Mutational analysis of a nanobody designed against a bacterial DUF1273 domain-containing protein

The target was a bacterial DUF1273 domain-containing protein.

Target sequence: MSTCFFIGHRDAPDSILPSLSAAIETRIVEDGVDQFVVGNYGRFDLLAAQAVRKAKKQHPDILLFYLRPYHPAERSFTPAGFDGSFYPPGMETVPRKLAIVRANRYMVDNSQFLIAYARYTVSNAWELVEYAMKREKKGLIHVKNLARVSEYSVLV

Starting nanobody (numbered sequentially, not by an antibody scheme): DVQLVESGGGLVQPGGSLRLSCAASGRTFSIKIMGWFRQAPGKEREFIGAIIWSDGSTYYAVSEKGRFTISRDNSKNTLYLQMNSLRPEDTAVYYCAARYSEQLGITESKYDYWGQGTLVTVSS

Predicted complex (target, then binder):
């Protein structure tokens, strides 16, 4: 089982769709990824899910799961177009305010591939991508960041 | 040689609850994934969800609306399905299945061992 996760900015622009689709295709064809997991906390996640659904037309055996930081009994909603949802282990003891952070960290710790859109080094998305890149240096995950990283901190 | 035995099926009124059990015996140390399927009359087996046996992480089918919960008792080699807010369309034979591969499967052809099934009837 080879899993790809997604982390990106809430305001990711539609213009990244071609590069996102290409990165997904590469993960499927070259890297043998058979499942994709997407959160639901921003535009990048929406774009990623859309791109995977399009790729499923040519690759019908790949699976797309919605990441649940909360047990399905607490949050019953599953968006259309997914094959199902994934609930990480050990979440029942995590404080609710930390559930999303812990679920995302679990995915970085347990996925073989990460496709990201993290442009600014002062952001929640960047913190997770930076953590993933430290793991990449250890050979534990492959990270593809679709954004050019701004050397400018968010000074505006 | 893995043997899977489902229990807990029966007749229940709409809005009711049932807890299904699946006891695994035999060479159970080789099991990597356990799952629940159901088959309504005239339909194919439908994936409900699965659990990764080693860490207890769970996957749920898109059709699942939060009414069902998958759990396990690793010490008893037992898989559970808690079903709440049952509806007539949940009437089906419910099957437990096991997979030796770590690769998740959501179709019946991906599972290596099957129980005999337990009937759940939801009717007023």
């Amino acid at each position: 089982m080879s899993t790809c996760f997604f982390i990106g900015h809430r305001d990711a622009p539609d213009s990244i769709l071609p590069s996102l689709s290409a990165a997904i295709e590469t993960r499927i064809v070259e890297d043998g990824v058979d499942q994709f997991v997407v959160g639901n906390y921003g535009r990048f996640d929406l774009l990623a899910a859309q791109a995977v659904r399009k790729a499923k037309k040519q690759h019908p055996d790949i699976l797309l799961f919605y990441l649940r930081p909360y047990h399905p009994a607490e949050r019953s909603f599953t968006p259309a177009g997914f094959d199902g949802s994934f609930y990480p282990p050990g979440m029942e003891t995590v404080p609710r305010k930390l559930a999303i952070v812990r679920a995302n960290r679990y995915m970085v710790d347990n996925s073989q591939f990460l496709i990201a859109y993290a442009r600014y080094t002062v952001s929640n998305a960047w913190e997770l991508v930076e953590y993933a890149m430290k793991r990449e240096k250890k050979g534990l995950i492959h990270v593809k960041n679709l954004a050019r990283v701004s050397e400018y901190s968010v000074l505006v | 040689d893995v043997q899977l035995v489902e229990s807990g099926g029966g007749l229940v009124q709409p809005g009711g609850s049932l807890r299904l059990s699946c006891a695994a015996s035999g060479r159970t140390f080789s099991i990597k994934i356990m799952g629940w399927f159901r088959q309504a009359p005239g339909k194919e087996r439908e994936f409900i969800g699965a659990i990764i046996w080693s860490d207890g992480s769970t996957y749920y089918a898109v059709s699942e609306k939060g009414r069902f919960t998958i759990s396990r008792d690793n010490s008893k080699n037992t898989l559970y399905l808690q079903m709440n807010s049952l509806r007539p369309e949940d009437t089906a034979v419910y099957y437990c299945a096991a997979r030796y591969s770590e690769q998740l499967g959501i179709t019946e052809s991906k599972y290596d061992y099957w129980g005999q099934g337990t009937l759940v009837t939801v009717s007023s």

All structures and changes in binding were predicted computationally, and none was measured in the laboratory.

The first variant combined the binder mutations Ser57Val and Tyr59Ser in CDR2 with Gln103Val in CDR3, and it greatly weakened the predicted interaction. In the starting design, Ser57 had rested against target Phe86, Pro88 and Pro89. Tyr59 had covered target Phe65 and Phe86 and hydrogen-bonded to target Gln35, while Gln103 had hydrogen-bonded to target Asp34. The variant could not be placed reliably on the target, and the loss could not be assigned to any one mutation. The starting design remained the baseline.

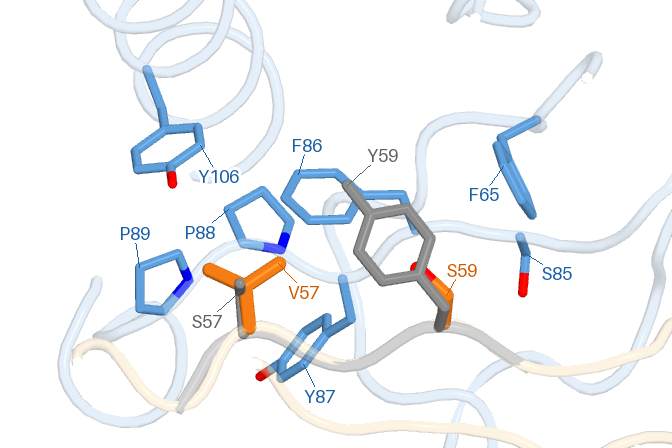
Ser57Val and Tyr59Ser overlaid on the starting pose near target Phe65, Phe86 and Pro89, with old side chains in gray, new ones in orange and target residues in blue. Only one of the repeated predictions is pictured each time, with dashes for its possible hydrogen bonds; some don't hold up in repeat predictions, and the text doesn't count them.

Next came Thr58Ala in CDR2 with Leu104Asn and Ile106Thr in CDR3, which together worsened modelled binding severely and were discarded. Thr58 had formed a main-chain hydrogen bond with target Tyr87, which alanine could in principle preserve. Leu104 and Ile106 had lain against the target strand residues Phe65 and Leu63, respectively. Polar replacements may have suited that hydrophobic surface poorly, although no dependable complex was available to confirm this.

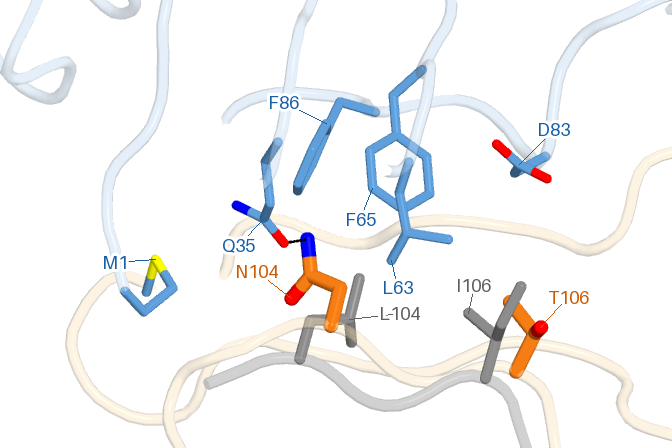
Leu104Asn and Ile106Thr near target Gln35, Leu63, Phe65 and Phe86.

For Thr58Met with Tyr59Ala, the predicted change in binding was a decrease, and the baseline was kept. The binding geometry was uncertain, leaving the fate of the main-chain bond to target Tyr87 unknown. Alanine lacks both the ring that had covered target Phe65 and Phe86 and the hydroxyl available to target Gln35, a plausible cost that could not be separated from the effect of Thr58Met.

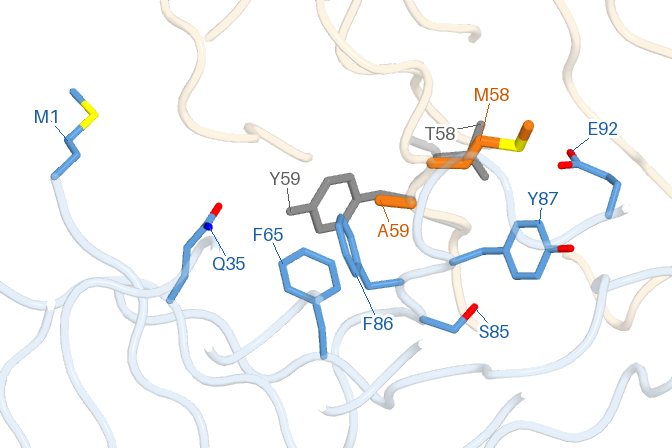
Tyr59Ala and Thr58Met near target Gln35, Phe65, Phe86 and Tyr87.

Following Ser57Ala, the target was predicted to be bound better than by the baseline. Ala57 still met target Phe86 and Pro89, though no longer Pro88, and binder Tyr59 added packing against target Gln35. The serine had made no hydrogen bond to the target, so removing its hydroxyl probably gave a better match to these nonpolar rings. This variant became the baseline.

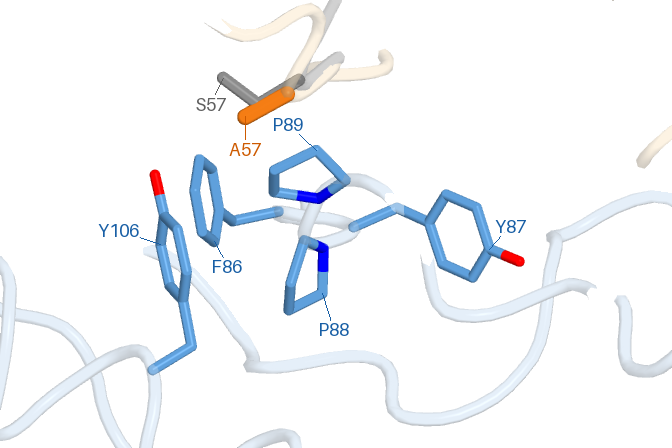
Ser57Ala beside target Phe86, Pro88 and Pro89.

The main result for the CDR2 mutations Ile52Asn, Ala57Leu and Tyr59Ile was a stronger predicted interaction. Asn52 gave up the contact that isoleucine had made with target Met1. Leu57 kept target Phe86 and exchanged Pro89 for Tyr87 and the helix residue Tyr106. Ile59 stayed against target Phe65 and Phe86 but lacked the tyrosine's contacts with target Gln35. Elsewhere in the binder, Thr58 gained a hydrogen bond to the backbone of target Tyr87, Val62 met target Asp83, and Gln103 met target Met1. A better fit of aliphatic side chains to the aromatic surface may have contributed, but the mutations were not tested separately. All three entered the baseline.

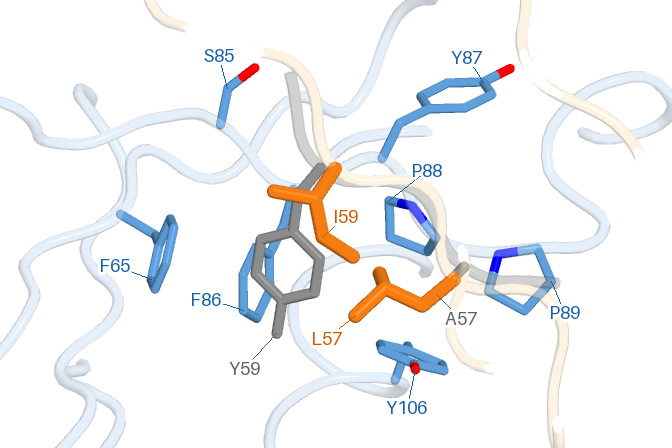
Ala57Leu and Tyr59Ile among target Phe65, Phe86, Tyr87 and Tyr106.

The next variant carried Leu57Gly, which worsened expected binding sharply and was not retained. Where leucine had nestled against target Phe86, Tyr87 and Tyr106, glycine only grazed the target segment from Phe86 to Pro89. Binder Leu104 also lost target Phe86, and new contacts from binder Asp55 to target Pro89 and from binder Gln103 to target Gln35 did not compensate. The site appeared to need nonpolar bulk, and glycine may also have loosened CDR2.

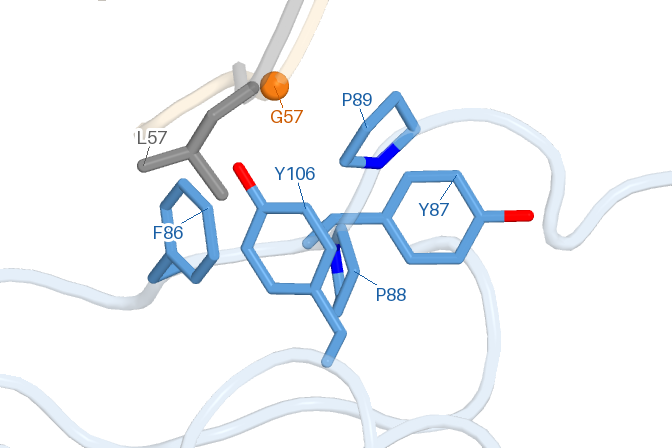
Leu57Gly beside target Phe86, Tyr87, Pro88, Pro89 and Tyr106.

For Leu57Ala with Ile106Thr, computed binding decreased, leaving the baseline in place. Of the leucine's aromatic partners on the target, Ala57 kept only Phe86. Binder Ile106 had spanned target Leu63, Phe65 and Asp83, whereas threonine reached only Phe65. The added bond from binder Thr58 to target Tyr87 disappeared, as did the contact between binder Val62 and target Asp83. Both mutations reduced nonpolar coverage, and either could have been responsible.

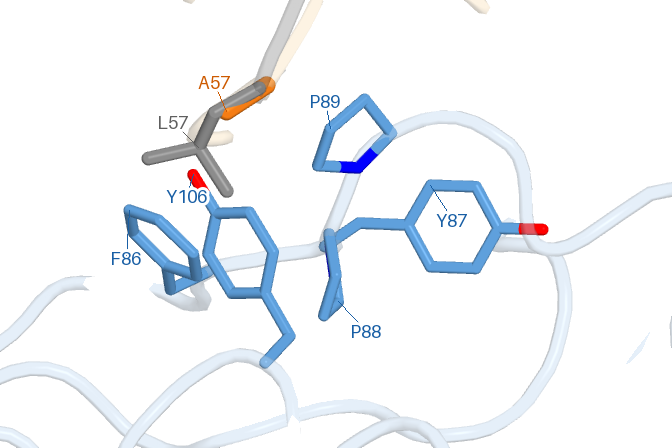
Leu57Ala beside target Phe86, Tyr87 and Tyr106.

After Ser101Asn in CDR3, the target was expected to be bound about as well as by the baseline. Serine had only brushed target Met1 and asparagine made no persistent contact, consistent with a position at the margin of the interface. The mutation was not carried forward.

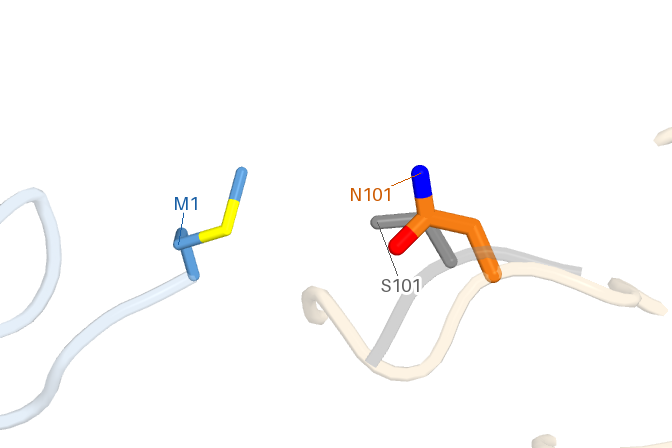
Ser101Asn near target Met1.

The effect of Ile59Asp was to weaken the predicted interaction greatly, and isoleucine was kept. It had lain against target Phe65 and Phe86, whereas the variant yielded no trustworthy arrangement of the two chains. Burying a carboxylate against these rings would strip it of water without supplying a compensating partner, which probably accounted for the result.

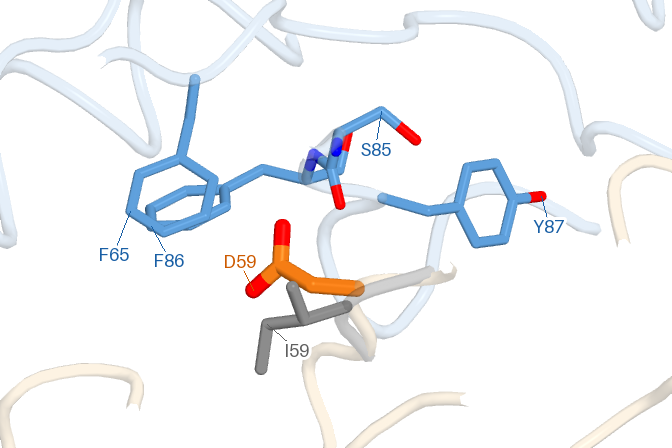
Ile59Asp overlaid on the baseline pose beside target Phe65 and Phe86.

Another variant combined Ser101Phe, Gln103Met and Leu104Tyr, which made modelled binding much worse and were set aside. Gln103 had touched target Met1 and hydrogen-bonded to target Asp34. Leu104 had fitted against target Gln35, Phe65 and Phe86, with its backbone bonded to Gln35. Loss of the polar group at binder position 103 or crowding by the new rings were possible causes, but the complex was too uncertain to distinguish them.

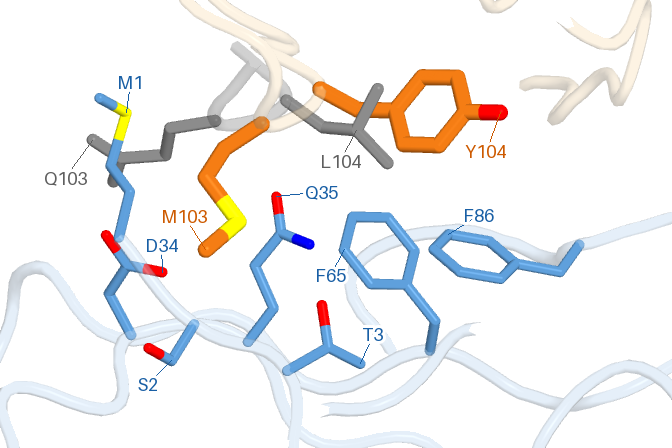
Gln103Met and Leu104Tyr overlaid on the baseline pose near target Met1, Asp34, Gln35 and Phe65.

For Ile31Leu in CDR1, the predicted change in binding was essentially none. Neither side chain engaged the target consistently, so the exchange of isomers presumably had little to act on. The baseline kept Ile31.

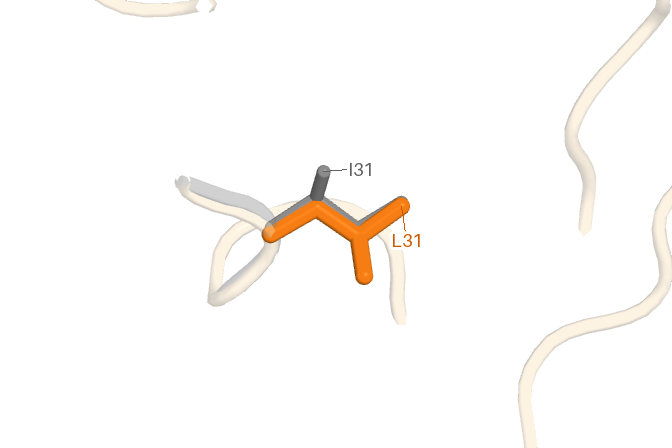
Ile31Leu, with no target residue close enough to be drawn.

Following Ile59Tyr, the target was predicted to be bound far less well than by the baseline, and the reversion was dropped. Isoleucine had contacted target Phe65 and Phe86, but the tyrosine variant had no well-defined binding mode. Because tyrosine had contacted the same rings in the starting design, its suitability seemed to depend on its neighbours. The fit adopted with binder Asn52 and Leu57 may have left too little room for it.

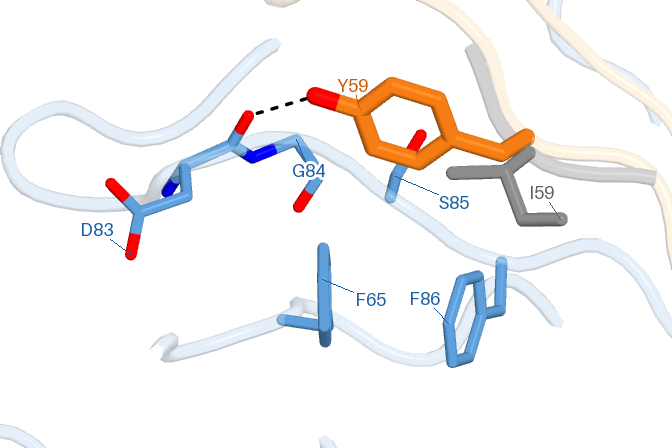
Ile59Tyr near target Phe65, Ser85 and Phe86.

Pairing Ile59Tyr with Gln103Ser greatly weakened the computed interaction, and neither mutation was adopted. No reliable model showed what replaced the contacts of Ile59 with target Phe65 and Phe86, or those of Gln103 with target Met1 and Asp34. Since Ile59Tyr alone had produced a large loss, this variant said little about the serine.

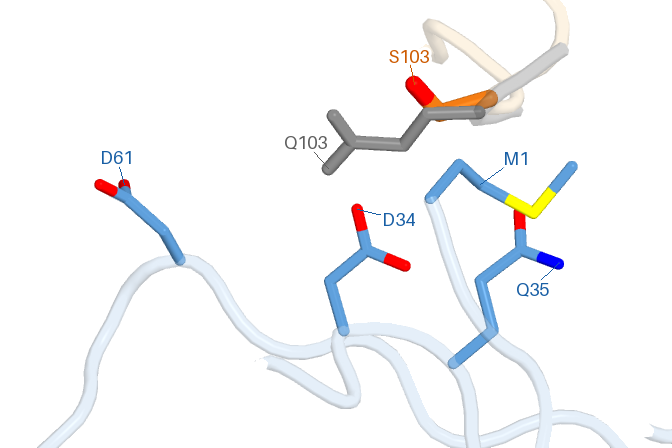
Gln103Ser near target Met1, Asp34 and Gln35.

Next came Leu104Val, which improved predicted binding. Valine preserved the hydrogen bond from its backbone to target Gln35 and the contact with target Phe65, but relinquished the leucine's packing against target Gln35 and Phe86. Binder Gln103 now touched target Gln35, while binder Val62 lost target Asp83. These contacts did not readily explain the gain, although a compact, β-branched residue might have steadied CDR3. Val104 joined the baseline.

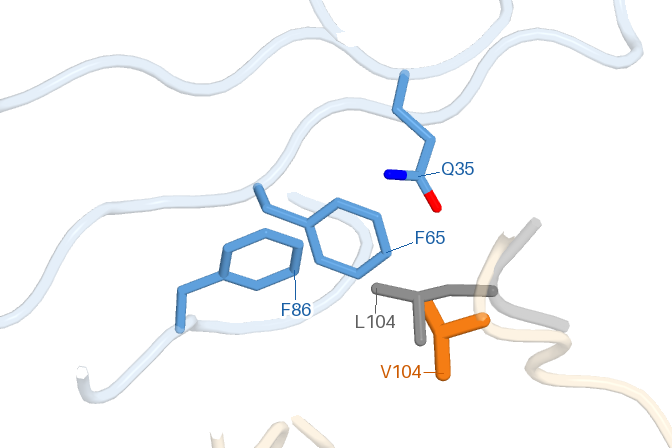
Leu104Val beside target Gln35, Phe65 and Phe86.

For Glu102Pro with Gln103Ser in CDR3, the computed change in binding was an increase. Glu102 had had no lasting partner on the target, whereas proline lay against target Met1. Gln103 had contacted target Met1, Asp34 and Gln35 and bonded to the Asp34 backbone. The shorter serine still touched target Met1 and hydrogen-bonded to target Asp34. Proline may have stiffened the loop while adding a nonpolar contact, but neither mutation could be credited alone. Both were carried into the baseline.

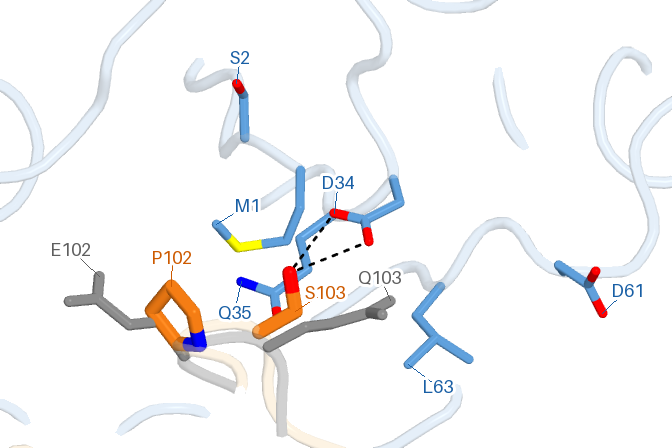
Gln103Ser and Glu102Pro near target Met1, Asp34 and Gln35.

After Asp55Ser in CDR2, the target was expected to be bound less well than by the baseline. Aspartate had both hydrogen-bonded to target Tyr106 and leaned against it, whereas serine kept only the bond. Binder Leu57 picked up a contact with target Tyr87, which did not offset the change. The fuller contact of aspartate, or perhaps its charge, appeared to matter, and Asp55 was retained.

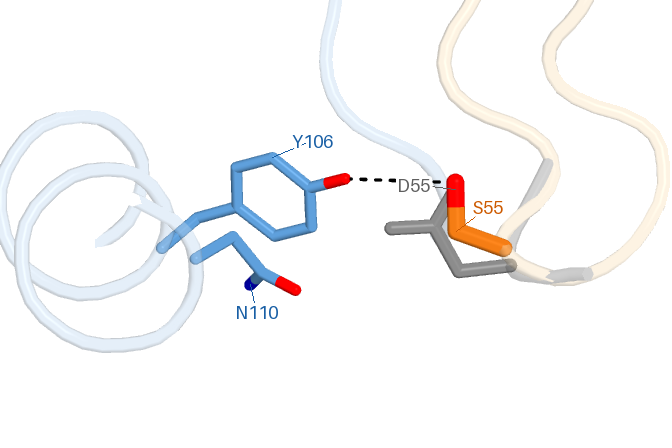
Asp55Ser beside target Tyr106 and Asn110.

The net effect of Thr58Phe with Pro102Phe was a weaker predicted interaction, and neither was kept. Phe58 maintained the main-chain pairing with target Tyr87 and packed against that residue, but lost the threonine's additional hydrogen bond to its backbone. Phe102 did not sustain the proline's contact with target Met1. Although binder Val104 gained packing against target Gln35 and Phe86, the added contacts apparently counted for less than what threonine, proline or both had provided.

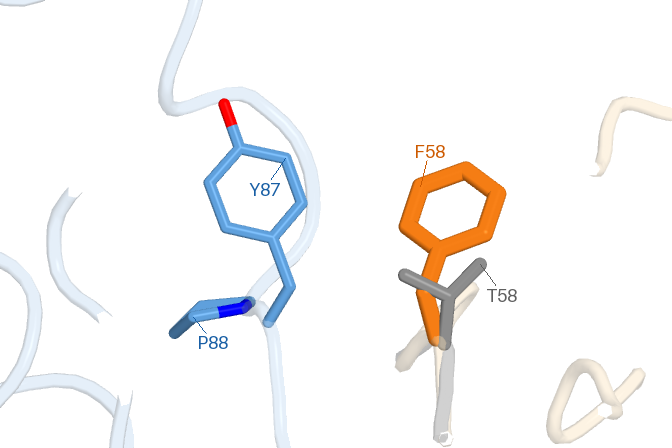
Thr58Phe beside target Tyr87 and Pro88.

The best design overall carried Ile52Asn, Ser57Leu, Tyr59Ile, Glu102Pro, Gln103Ser and Leu104Val. It was predicted to bind far better than the starting nanobody, and its interface was modelled with confidence.

Final sequence: DVQLVESGGGLVQPGGSLRLSCAASGRTFSIKIMGWFRQAPGKEREFIGAINWSDGLTIYAVSEKGRFTISRDNSKNTLYLQMNSLRPEDTAVYYCAARYSPSVGITESKYDYWGQGTLVTVSS

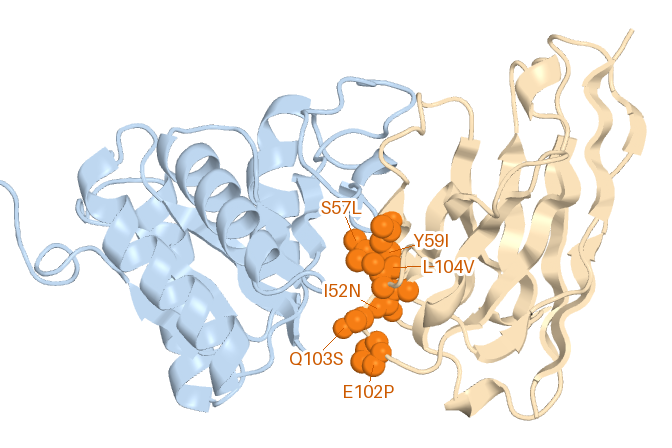
The final complex, with the target in pale blue, the binder in pale orange and side chains that differ from the start as orange spheres.

Taken together, the predictions favored aliphatic side chains over the target's hydrophobic strand surface. Binder Leu57 lay against target Phe86 and Tyr106, Ile59 against target Phe65 and Phe86, Val104 against target Phe65, and Ile106 against target Leu63, Phe65 and Asp83. Main-chain hydrogen bonds joined binder Thr58 and Tyr60 to target Tyr87 and Ser85, respectively. The binder framework residues Tyr60, Val62 and Thr69, which were never varied, also engaged target loops at His71, Pro72 and Asp83.

Around this core, the predictions favored aspartate at binder position 55 for target Tyr106, threonine at 58 for its extra hydrogen bond, and the Pro102 and Ser103 pair for target Met1 and Asp34. They disfavored serine at binder position 55, glycine at 57, aspartate at 59, and tyrosine at 59 once Asn52 and Leu57 were present. Combinations that put asparagine or tyrosine at binder position 104, or threonine at 106, also fared poorly. The preferred surface was thus a core of moderately sized nonpolar side chains bordered by hydrogen bonds.